# Designing a minibinder against RNA polymerase subunit sigma-24

The target, RNA polymerase subunit sigma-24: MNYELILPFIPNLRRYARALVGDRHAADDLVQDTLERAVRKFHLWKPGDLRAWLFSIMHNVFINQLKARKIRPEVEADETLAAPIPTATRTDLIDLERALATLAPEQREVVLLVGLEEMTYAEVSKALGIPVGTVMSRLSRGRARLRVFVEGGPSRTNPSLRVVQ

The starting binder: DERFDDEDDDERIRLRILRRLFAFVRGDPNWKRDPRRDDRFPRRAFREFLLSILARLRRNGANRADVRRFFRFFFRFLVRLLLEEEE

All structures and changes in binding described here were computed, not measured.

## The binder's first and second helices

The first candidate, Glu7Leu + Phe22Val, was predicted to roughly match its parent sequence, the starting binder, which was kept. In the binder's first helix, Phe22 had rested against target Asp92, Leu93, Leu96 and Val150, whereas valine reached only Val150. Leu7 gave up a marginal contact with target Arg24. Neither old side chain appeared essential.

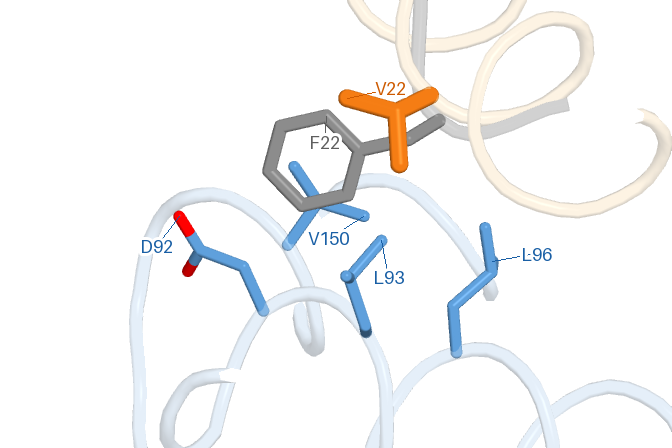
Phe22Val beside target Asp92, Leu93, Leu96 and Val150, with the old side chain gray, the new one orange and target residues blue. Throughout, dashed lines are the polar contacts of just the one model drawn; the discussion ignores those that don't recur across predictions.

Ile13Leu + Phe24Trp was a predicted improvement and became the parent sequence. Ile13 had only grazed target Arg14, but leucine lay against target Arg14, Arg15 and Arg18, whose long stems offer nonpolar surface. Trp24 kept the packing against target Val114, Gly115, Leu139 and Arg143 and the backbone hydrogen bond to Arg143, while its larger ring added Val111. Either substitution could have helped by burying more surface.

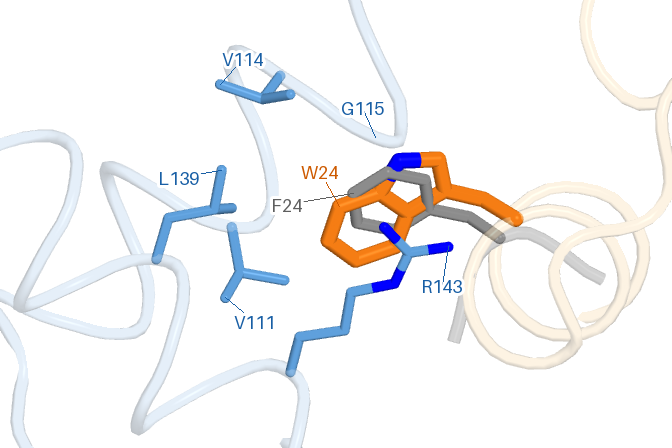
Phe24Trp with target Val111, Val114, Gly115, Leu139 and Arg143.

The Phe49Val + Ala62Glu variant was expected to bind less well and was dropped. Phe49, in the second helix, had touched target Ile10, Val31 and Gln32, while loop residue Ala62 had brushed target Glu36. Neither replacement held a contact, and the binder shifted position. Valine was probably too short to stand in for the ring.

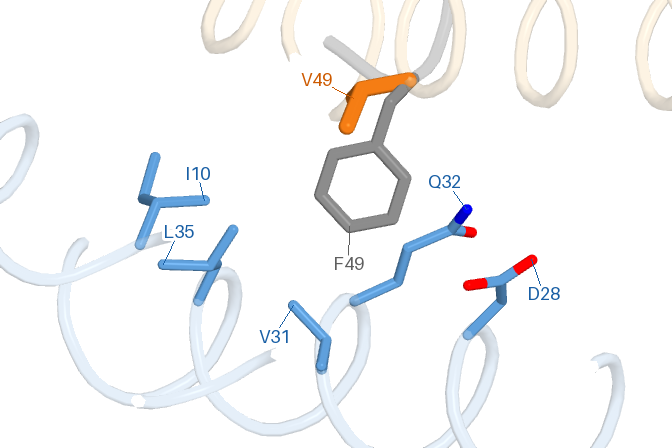
Phe49Val with target Ile10, Val31 and Gln32.

With Arg20Lys + Val25Leu + Ser52Thr, modelled binding was about as tight as that of the parent sequence, which stayed. Lys20 preserved the salt bridge to target Glu118, and Leu25 extended its packing to target Leu96 and Arg143. Thr52 lost serine's hydrogen bond to target Gln32, so gains and losses may have cancelled.

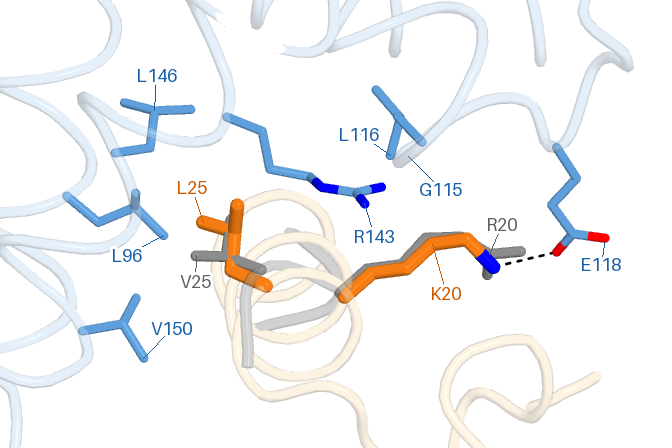
Val25Leu and Arg20Lys with target Leu96, Leu116, Glu118, Arg143 and Leu146.

Phe22Asp + Arg69Asp performed about like the parent sequence in prediction and was not adopted. Asp22 barely reached the nonpolar target residues that the ring had covered, again suggesting that the ring was dispensable. In the third helix, Asp69 stayed against target Tyr3 and added a hydrogen bond to it.

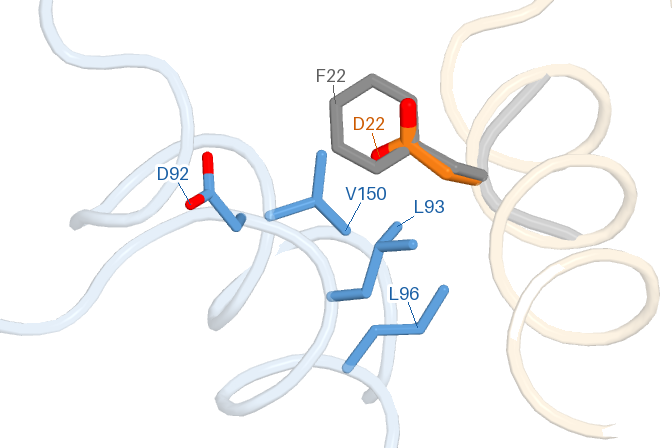
Phe22Asp with target Asp92, Leu93, Leu96 and Val150.

Phe22Ser + Phe46Ile brought a predicted improvement, and both substitutions were carried forward. Ser22 only skimmed target Leu93 and Leu96, while binder position 46 moved its contact from target Ile10 to Pro11. The third helix gained packing, with Phe73 against target Ile6 and Val39, and Arg76 against target Tyr3. Contacts at the substituted sites did not explain the gain, which may have been indirect.

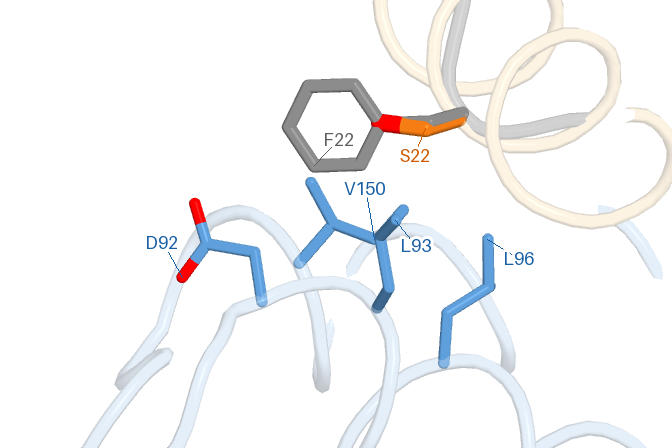
Phe22Ser with target Asp92, Leu93, Leu96 and Val150.

## The target's nonpolar patches and their charged borders

The Val25Leu + Arg69Glu variant was predicted to bind worse and was set aside. Leu25 again added target Leu96 and Arg143, but Glu69 lost arginine's packing against target Val39 and Arg40. Binder Phe70, Phe73 and Phe74 also shed contacts. A loosened third helix was a plausible cause, though neither substitution was tested alone.

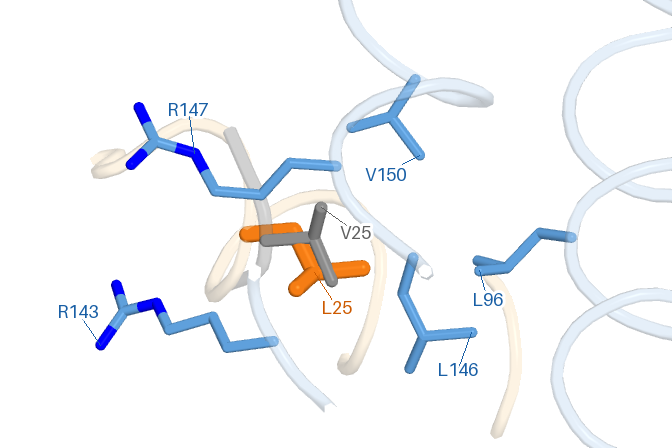
Val25Leu with target Leu96, Arg143, Leu146, Arg147 and Val150.

Asp10Thr + Leu21Met + Phe70Leu gave a looser predicted binder, so the parent sequence stood. Thr10 lacked the charge for aspartate's salt bridge to target Arg18. Leu21 had sat against target Leu112 and Leu116, and methionine added Val111 and Gly115. Binder position 70 traded target Leu35 for Glu36 and Val39. The extra packing may not have repaid the lost charge pair.

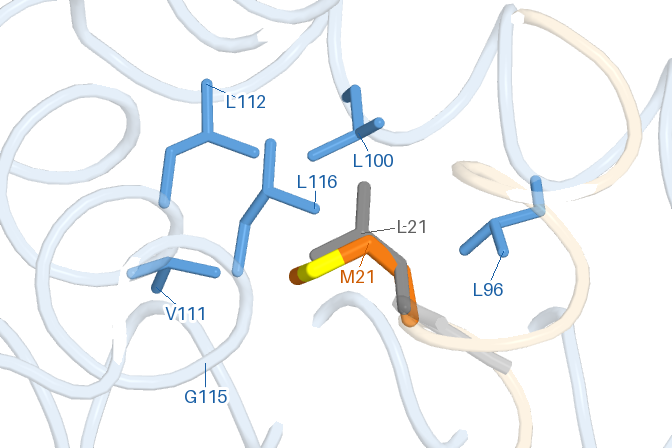
Leu21Met with target Val111, Leu112, Gly115 and Leu116.

Phe49Met + Arg56Trp fell far below the parent sequence in predicted binding and was discarded. Phe49 had nestled against target Ile10, Arg14 and Val31, and Arg56 had formed salt bridges with target Asp28 and Asp29. Neither new side chain found a lasting partner. Hydrophobic bulk apparently could not replace shape and charge matching on the second helix.

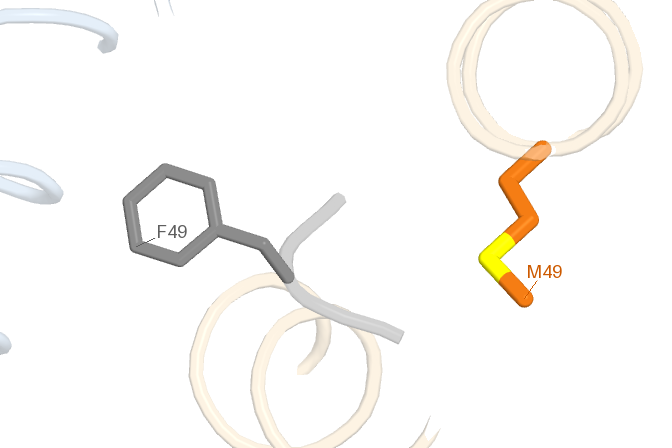
Phe49Met, with the old binder laid onto the new pose and no target residue near enough to draw.

Leu13Val + Arg20Ala + Leu21Phe was a predicted step back and was not kept. Val13 withdrew from target Arg14, Arg15 and Arg18, and Ala20 from target Leu116. Phe21 spread onto target Leu96, Leu100, Val111, Gly115 and Leu146, while binder Asp10 switched its salt bridge from target Arg18 to Arg14. The shortened side chains, the larger ring or both may have unsettled the first helix.

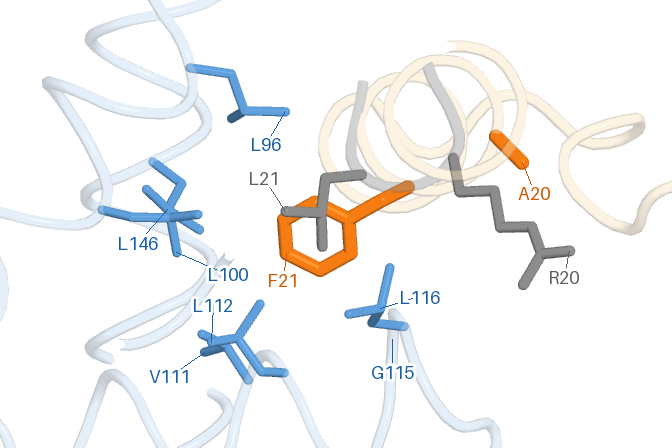
Leu21Phe and Arg20Ala with target Leu96, Leu100, Leu112, Leu116 and Leu146.

The Leu21Tyr + Ile46Leu variant was expected to bind far worse and was rejected. In the parent sequence, Leu21 met target Leu112 and Leu116, and Ile46 met target Pro11. The new complex could not be modelled reliably, so no contacts explained the result. One possibility was the cost of placing tyrosine's bulk and hydroxyl among leucines.

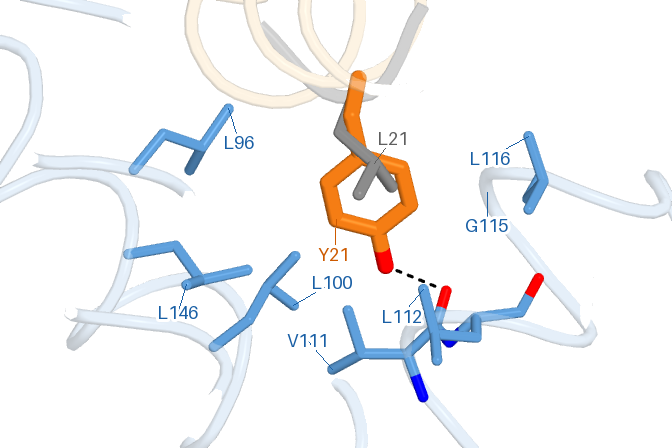
Leu21Tyr with target Leu96, Leu100, Leu112, Leu116 and Leu146.

With Val25Ala + Ile46Leu + Arg56Ile, computed binding was weaker, and the parent sequence remained. Ala25 kept target Leu146 and the backbone hydrogen bond to Arg147, but lost packing against Arg147 and Val150. Leu46 left target Pro11 and scarcely reached Ile10. Ile56 touched target Gln32 in place of the salt bridges to Asp28 and Asp29. Any of these losses could have contributed.

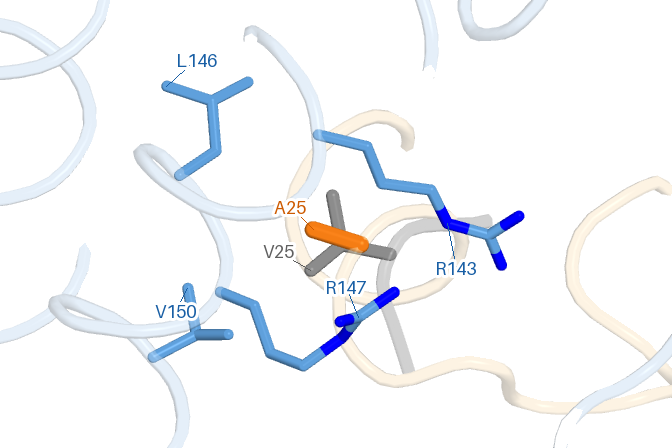
Val25Ala with target Arg143, Leu146, Arg147 and Val150.

Leu21Phe + Phe77Ile was predicted to underperform the parent sequence by a wide margin and was dropped. Phe21 again reached well beyond target Leu112 and Leu116, but binder Leu13 lost target Arg15 and Arg18, and binder Ile17 lost target Ala19. In the third helix, position 77 kept target Leu7 and exchanged Tyr3 for Glu4. The ring at 21 may have wedged its own helix away, although Ile77 could have shared responsibility.

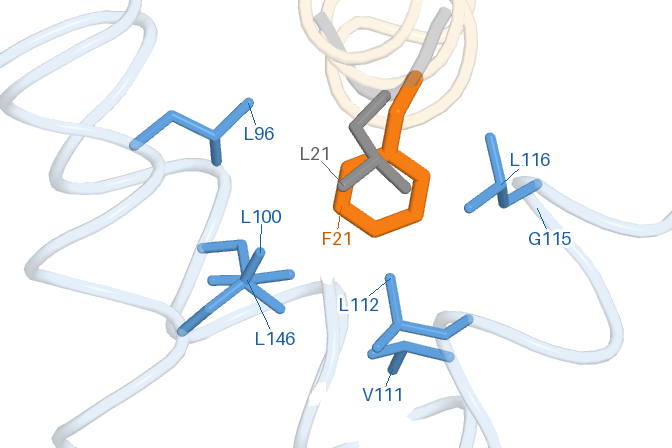
Leu21Phe with target Leu96, Leu100, Val111, Leu112, Leu116 and Leu146.

## The target's N-terminal helices

Asp10Asn + Asp66Lys + Phe73Leu was a predicted regression and was not retained. Asn10 reduced the salt bridge with target Arg18 to a hydrogen bond. Phe73 had covered target Asn2, Tyr3, Ile6, Val39 and Phe42, of which leucine kept only Val39. Lys66 removed a repulsion with target Glu36, but that relief was apparently outweighed.

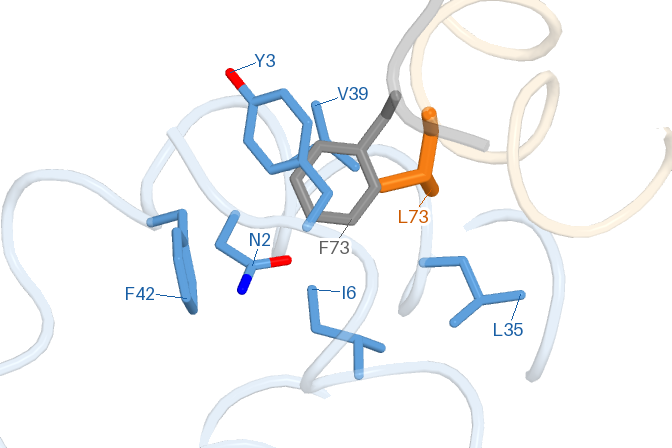
Phe73Leu with target Asn2, Tyr3, Ile6, Val39 and Phe42.

The Phe41Thr + Asn60His + Asp66Ile variant was predicted to bind better and became the parent sequence. Loop residue Thr41 kept target Pro11 and added Arg14. Where Asn60 had lacked a stable partner, histidine hydrogen-bonded to target Glu36 and made a backbone hydrogen bond with Arg40. Ile66 removed the negative charge near target Glu36 and leaned on Arg40. Better matching to this charged patch may have helped, but the individual effects were not separated.

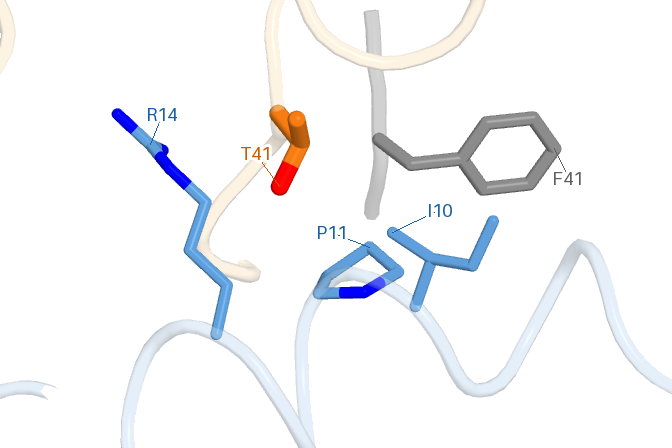
Phe41Thr with target Ile10, Pro11 and Arg14, the old binder laid onto the new pose.

Ala45Ile + Ile53Val + Arg69Glu produced a tighter predicted binder and was carried forward. Ile45 reached target Arg14, which alanine had not, and Val53 held target Leu35 while adding Glu36. Arg69 had lain against target Met1, whereas glutamate only brushed Met1 and Tyr3. Binder Arg56 also regained a salt bridge to target Asp29. Since Arg69Glu had earlier accompanied a predicted loss, its companions or its changed surroundings probably mattered.

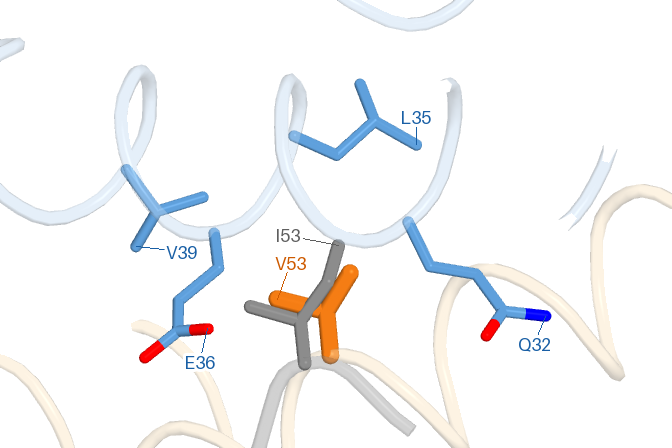
Ile53Val with target Gln32, Leu35, Glu36 and Val39.

## The middle of the binder's first helix

Glu7Asp + Leu18Val + Leu21Ile roughly matched the parent sequence in predicted binding and was not adopted. Asp7 turned a faint contact with target Arg24 into a salt bridge. Val18 kept target Leu93 and Glu97 and added Leu96, while Ile21 kept target Leu112 and Leu116 and added Leu96 and Gly115. These conservative substitutions seemed tolerated, though their extra contacts brought no clear benefit.

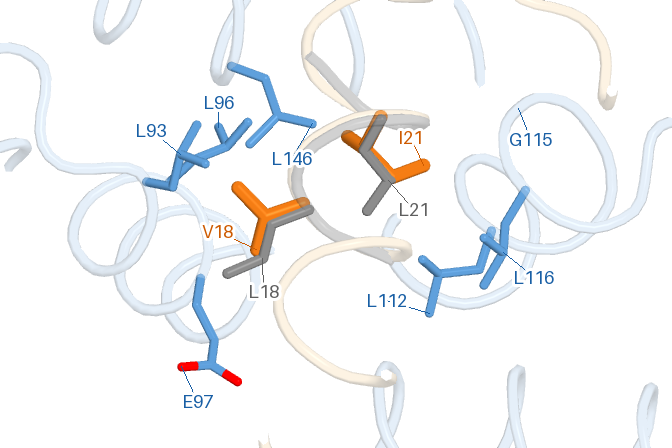
Leu21Ile and Leu18Val with target Leu93, Leu96, Glu97, Leu112 and Leu116.

Leu13Lys + Arg20Tyr + Gly61Ile was a large predicted regression and was discarded. Lys13 replaced leucine's packing with a positive charge beside target Arg14. Tyr20 still touched target Leu116 but lost the hydrogen bond to its backbone, and the salt bridge to target Glu118 became a hydrogen bond. Loop residue Ile61 lost glycine's slight contact with target Arg40. Poorer charge matching was a likely cause, perhaps with strain in the loop.

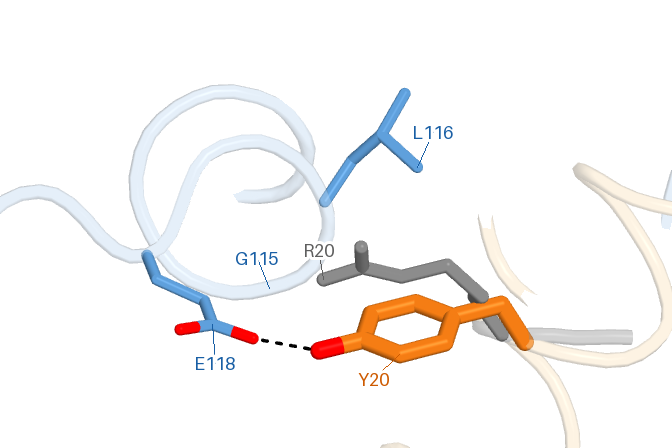
Arg20Tyr with target Gly115, Leu116 and Glu118.

## The whole interface

The best design was the parent sequence established by Ala45Ile + Ile53Val + Arg69Glu. It also carried Ile13Leu, Phe22Ser, Phe24Trp, Phe41Thr, Phe46Ile, Asn60His and Asp66Ile. Its interface was modelled with confidence, and its predicted binding was far better than that of the starting binder.

The final sequence: DERFDDEDDDERLRLRILRRLSAWVRGDPNWKRDPRRDDRTPRRIIREFLLSVLARLRRHGANRAIVREFFRFFFRFLVRLLLEEEE

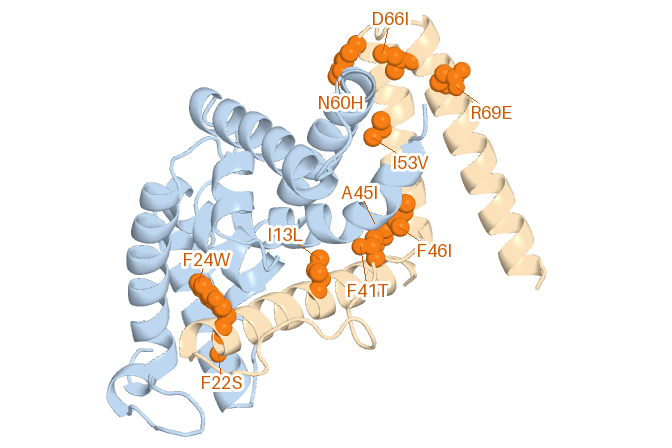
The final complex, with the target pale blue, the binder pale orange and side chains that differ from the start as orange spheres.

Because substitutions always came in groups, the preferences at single positions remained inferences. On the binder's first helix, the predictions favored an acidic residue at 10 for target Arg18, leucine at 13 along the target's arginine stems, and a positive charge at 20 for target Glu118. They favored leucine or isoleucine at 21 against target Leu112 and Leu116, tryptophan at 24 against target Val111, Val114 and Leu139, and valine at 25 beside target Leu146 and Val150. Position 22 needed no ring.

On the second helix, they favored branched nonpolar residues at 45, 46 and 53, phenylalanine at 49 against target Ile10 and Val31, arginine at 56 facing target Asp29 and Asp33, and histidine at 60 near target Glu36. On the third, they favored isoleucine at 66 beside target Arg40, with rings retained at 70, 73 and 77 over target Tyr3, Leu7 and Val39.

The predictions disfavored candidates with an aromatic residue or methionine at 21, valine or lysine at 13, a neutral residue at 10 or 56, or no ring at 49. Additional contacts at one site were no guarantee of tighter predicted binding, especially when others were lost elsewhere.